Substitutions in a minibinder against a CHC2 zinc finger domain-containing protein

The target is a CHC2 zinc finger domain-containing protein from Streptosporangiaceae, possibly one domain of the full protein. Its binding site is a largely helical surface of leucine, valine and alanine side chains, with several charged residues and loop prolines.

Target sequence: MTSINDPLNDRELFLLKAASPILDVVREHVDLQPTEEGGVKGLCPFHEETIPSFHVTPERGTWYCFGCSNGGDVVRFVEKLNNLTYAEAAVFLLRRLSRPTPPQVEQLKKLVGAPLRSV

Starting binder, 66 residues in three helices: PSKELVEEIRRKFKEEDHEEARIQMENLLEIFEKDDVPDEGLKNFLEIMKEFHKIWKKLLKILKNQ

Backbone model:
Amino acid sequence: MTSINDPLNDRELFLLKAASPILDVVREHVDLQPTEEGGVKGLCPFHEETIPSFHVTPERGTWYCFGCSNGGDVVRFVEKLNNLTYAEAAVFLLRRLSRPTPPQVEQLKKLVGAPLRSV
Amino acid sequence: PSKELVEEIRRKFKEEDHEEARIQMENLLEIFEKDDVPDEGLKNFLEIMKEFHKIWKKLLKILKNQ
Repeated sequence: MTSINDPLNDRELFLLKAASPILDVVREHVDLQPTEEGGVKGLCPFHEETIPSFHVTPERGTWYCFGCSNGGDVVRFVEKLNNLTYAEAAVFLLRRLSRPTPPQVEQLKKLVGAPLRSV
Repeated sequence: PSKELVEEIRRKFKEEDHEEARIQMENLLEIFEKDDVPDEGLKNFLEIMKEFHKIWKKLLKILKNQ
């Protein structure tokens, strides 16, 4: 999966995604409503529609749109939303962490509260 | 989002000083590393931010070579 030429290895991607909860990022751009199934949905930002078909599954860290069949993780969301390369999307997410808010700091403290496992 | 809006957002992203933002993270790390009494949560936070700083430097090198 990951190669030397990839901008992020698997560990780096895991950390960036864990520090960038998909709901937090998507809510900046999409009005999301709860579903009866426990996830959230809204109007897709990637195609025109009037019936919500864009879904986020926070526990998986993924989104999927049943209207245009696009989906992915938070990095992919940023790629598509802003027409960015993978490396640019990663920088976009890192910029959100350059001056972390107090809630982000508390989140990151919990994220590494246990010893990192060897990979 | 419309094609025009997406292109405006991309243009603004390319105009942003990403090195300045990286330096802001570097400065944050320097401030926190002067902590008198390290607690485990703060230590873990700093380890993560150091990882992100390394990633950021790598990514900026990639972007400059494009």

All structures and effects on binding are computed rather than measured, and they may be mistaken. Each mutant is built on and compared with the incumbent, the best design so far.

1. N44L replaces an asparagine in binder helix 3 that rests against target V112. The mutant ranks lower. Leucine still touches V112, while binder E51 loses contact with target L15, so the added hydrophobicity appears to buy nothing here.

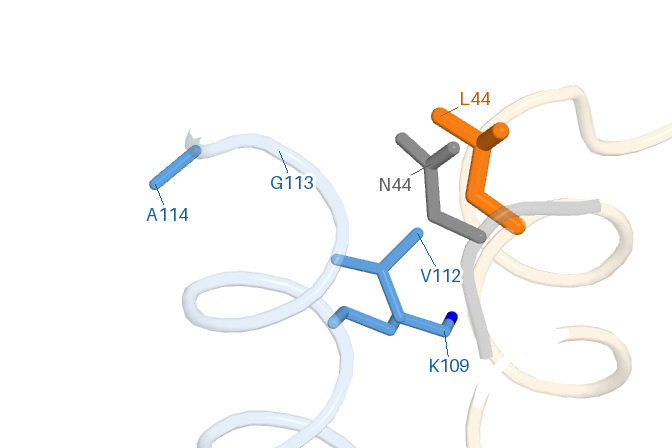
N44L with the old side chain in gray, the new one in orange, and target K109, V112, G113 and A114 in blue. In every panel, a dashed line is a polar contact in that particular model; a bond that most other predictions lack is treated as absent in the text.

2. R10L and I55A are made together. Binder R10, in helix 1, forms a salt bridge with target E88, hydrogen-bonds to the N83 backbone and touches L84; binder I55, in helix 3, touches target E12. Predicted affinity decreases sharply. The binder cannot be placed reliably, perhaps because it loses both arginine's polar bonds and isoleucine's bulk, although the two effects are not separable.

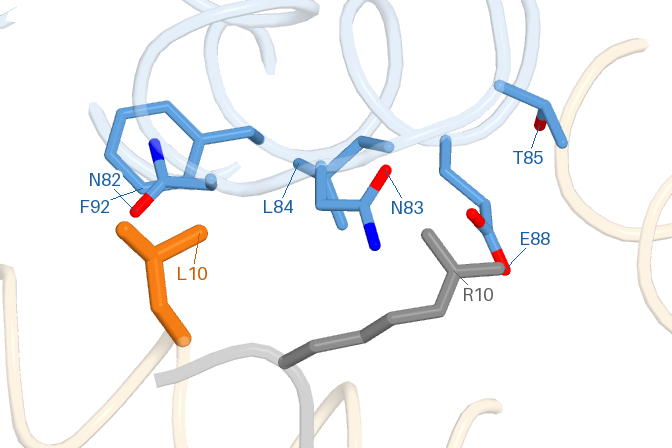
R10L, overlaid on the earlier design's pose, with target N83, L84 and E88.

3. L5I alters a helix 1 leucine that makes no consistent contact with the target. The ranking is essentially unchanged. Isoleucine also stays off the interface, which probably explains the tolerance.

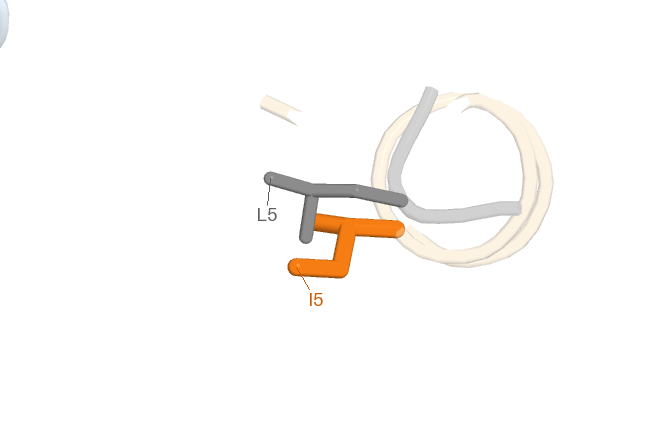
L5I, with no target residue near enough to draw.

4. R10Q removes the arginine that pairs with target E88, and F52H replaces a helix 3 phenylalanine lying among target L15, L16, A19, L94 and L97. The double mutant is a far poorer predicted binder, and no dependable binding geometry emerges. Glutamine lacks the charge and histidine is polar for such a hydrophobic patch, so either or both could be responsible.

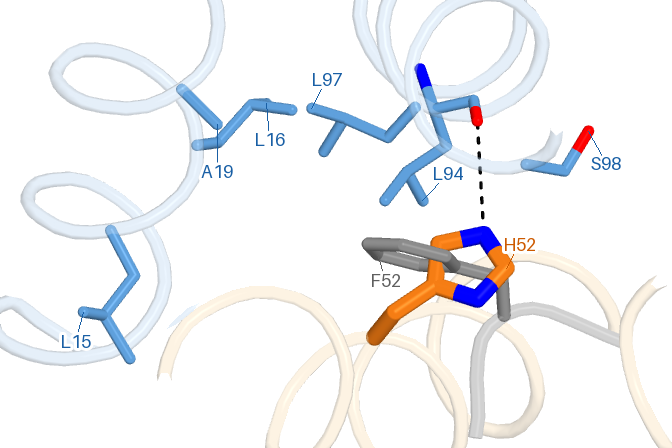
F52H with target L15, L16, A19, L94 and L97.

5. I9V trims a helix 1 side chain that touches target N82. Predicted affinity holds about level. Valine still reaches N82, suggesting that the extra carbon is dispensable.

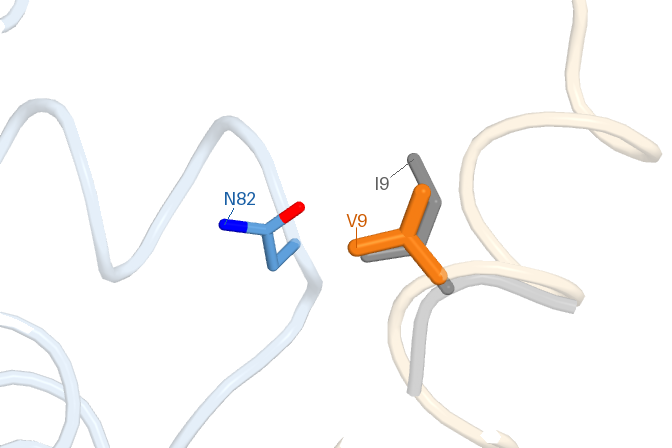
I9V beside target N82.

6. R10E, made alone, reverses the charge of the residue that engages target N83, L84 and E88. This mutant underperforms severely in silico, and its placement becomes uncertain. Repulsion from E88 may contribute, but all three mutants lacking R10 fare similarly, consistent with the starting pose depending on arginine's bonds.

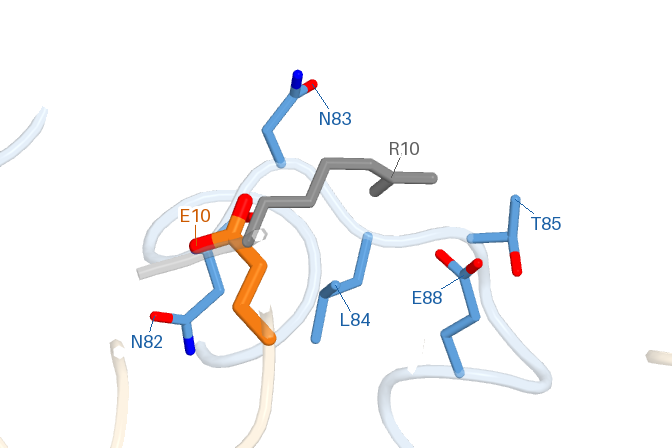
R10E with target N83, L84 and E88.

7. H18T changes a histidine in the loop between binder helices 1 and 2, which touches target V91 and hydrogen-bonds to R95. Predicted affinity increases greatly, and the mutant becomes the incumbent. Threonine makes no lasting contact itself, but the binder shifts. In helix 2, E20 gains a salt bridge with target R95, and Q24 meets target L97 and hydrogen-bonds to the L94 backbone. In helix 1, I9 and R10 release target N82 and N83, respectively. Removing the histidine plausibly frees R95 and lets helix 2 settle against the target.

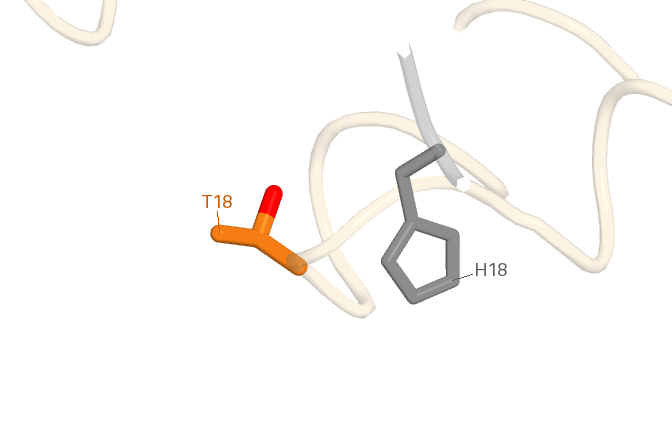
H18T, with the old binder overlaid on the new pose and no target residue near enough to draw.

8. Q24F replaces the helix 2 glutamine that now hydrogen-bonds to target S98 and the L94 backbone while touching L97. The mutant is predicted to bind worse. Phenylalanine contacts target L97, S98, P100 and L108, but this wider packing apparently does not repay the lost hydrogen bonds.

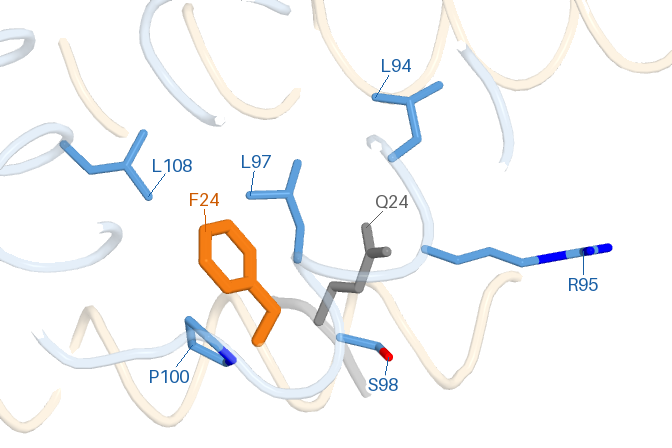
Q24F with target L94, L97, S98, P100 and L108.

9. D35L and L63V are combined. Binder D35, in helix 2, forms a salt bridge with target K109, and binder L63, in helix 3, lies against target A87, E88 and V91. The pair outperforms the incumbent in silico and is carried forward. L35 touches K109 without the salt bridge, and V63 keeps A87 and E88. Binder E20, I31 and N44 gain packing against target R95, P100 and L116, respectively. A closer overall fit may be the cause, but neither substitution can be credited alone.

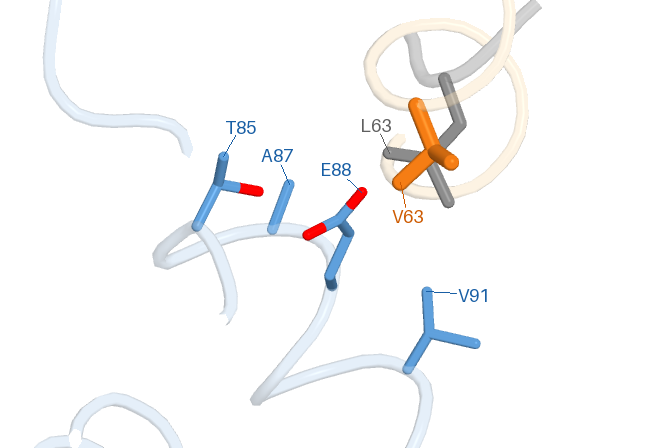
L63V with target T85, A87, E88 and V91.

10. F45L exchanges a helix 3 ring that now touches target V112 for an aliphatic side chain. The mutant ranks about even with the incumbent and is not retained. Leucine preserves the contact, so aromaticity seems unnecessary here.

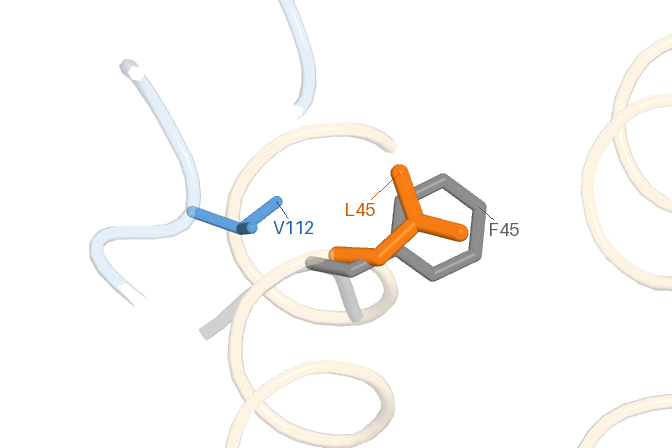
F45L beside target V112.

11. E51I replaces a helix 3 glutamate that forms a salt bridge with target R11 and touches L15. Predicted binding changes little, and the incumbent stands. Isoleucine lies against target R11, E12 and L15, and this packing may offset the lost charge pair.

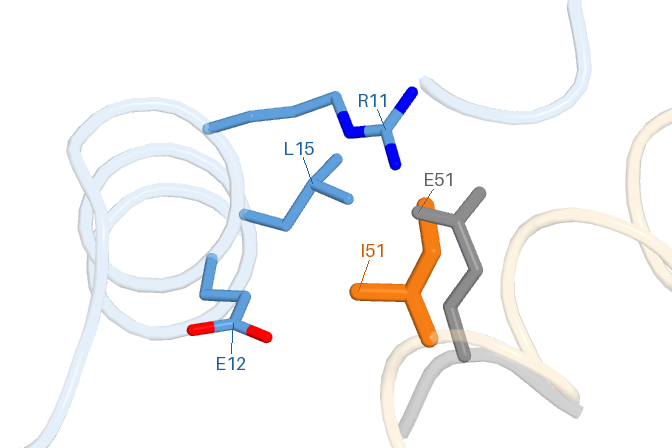
E51I with target R11, E12 and L15.

12. E16Y alters a binder loop glutamate that pairs with target R95 in the starting design but has no regular partner in the incumbent. The mutant is a better predicted binder and takes over as incumbent. Tyrosine has no regular target partner either, and binder I48 loses contact with target L111, so the contacts do not explain the gain.

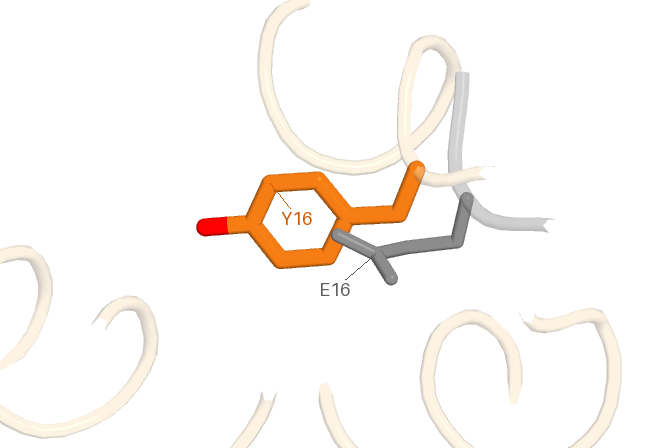
E16Y, with no target residue near enough to draw.

13. Q24F is made on the updated incumbent, where the glutamine still hydrogen-bonds to target S98 and the L94 backbone. It ranks far lower. The ring touches target L97 and S98 but this time misses P100 and L108. The same hydrogen bonds are lost with less packing in return, which may account for the larger penalty.

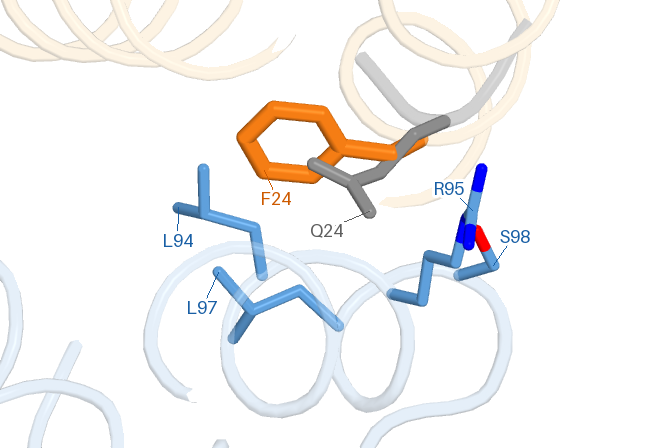
Q24F with target L94, R95, L97 and S98.

14. F45V places a small, branched residue at the helix 3 position facing target V112. Predicted affinity decreases steeply. Valine still touches V112, but binder L28 loses target L108. Since leucine is tolerated, position 45 probably needs enough bulk to support neighboring helix 2, and valine's weaker preference for helices may also matter.

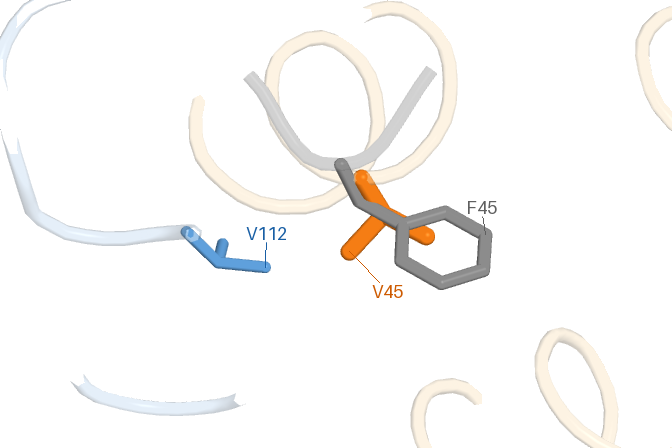
F45V beside target V112.

15. I31D introduces a charge where binder helix 2 meets target P100 and V105. The mutant is predicted to bind much worse. Aspartate keeps V105 but loses P100. The likely cost is a carboxylate shielded from water by a nonpolar surface, which a new hydrogen bond from binder Q24 to the target R95 backbone does not make up for.

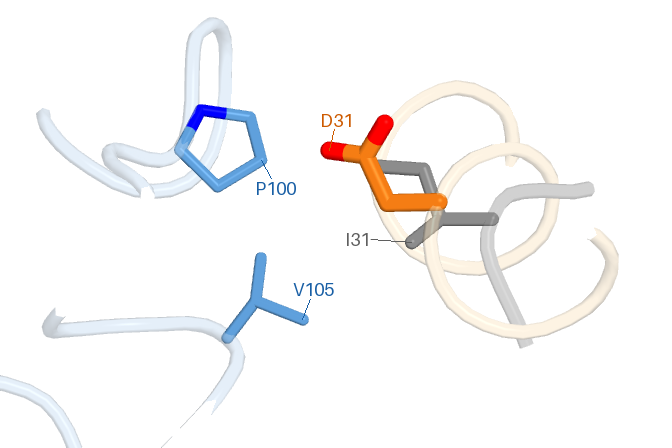
I31D with target P100 and V105.

16. V63I enlarges the helix 3 valine that touches target A87 and E88. The ranking barely moves, and valine is kept. Isoleucine also reaches target V91, and binder Q66 gains a hydrogen bond to target E88, but these contacts near the helix end seem to add little.

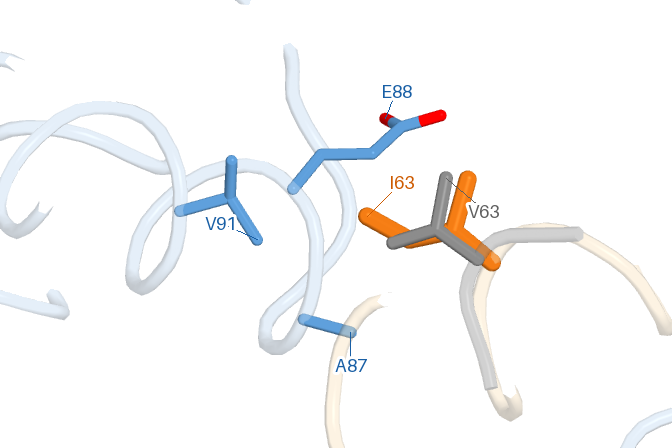
V63I with target A87, E88 and V91.

The best design overall is mutant 12, which carries E16Y, H18T, D35L and L63V. It ranks far higher than the start, and its interface is predicted with confidence.

Final sequence: PSKELVEEIRRKFKEYDTEEARIQMENLLEIFEKLDVPDEGLKNFLEIMKEFHKIWKKLLKIVKNQ

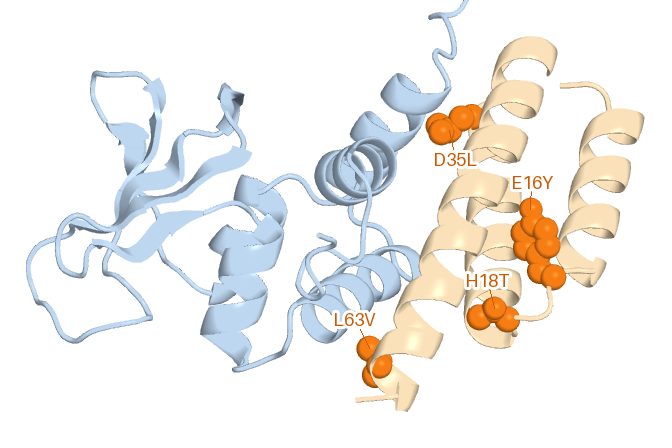
The final complex, with the target in pale blue, the binder in pale orange and the substituted side chains as orange spheres.

The predictions favor a binder that engages this target through helices 2 and 3, with hydrophobic side chains along most of the interface. In helix 3, F52 lies among target L15, A19, L94 and L97, W56 meets target L94 and R95, and L59 sits against target P7, L8, A87, A90 and V91. The case for these three rests on modelled contacts, as none is substituted alone. In helix 2, L28, I31 and F32 cover the target surface from P100 to V112. Binder position 31 favors a nonpolar residue, and position 45 a large hydrophobic one such as phenylalanine or leucine.

Polar side chains are favored where the target offers specific partners, notably binder Q24 for target S98 and the L94 backbone, and binder E20 for target R95. In the binder loop, threonine at 18 and tyrosine at 16 improve predicted binding without steadily touching the target. Position 51 accepts glutamate or isoleucine, and position 63 valine or isoleucine.

The predictions disfavor phenylalanine at binder position 24, aspartate at 31, leucine at 44 and valine at 45. They also disfavor replacing binder R10 in the starting pose, although helix 1 lies outside the final interface.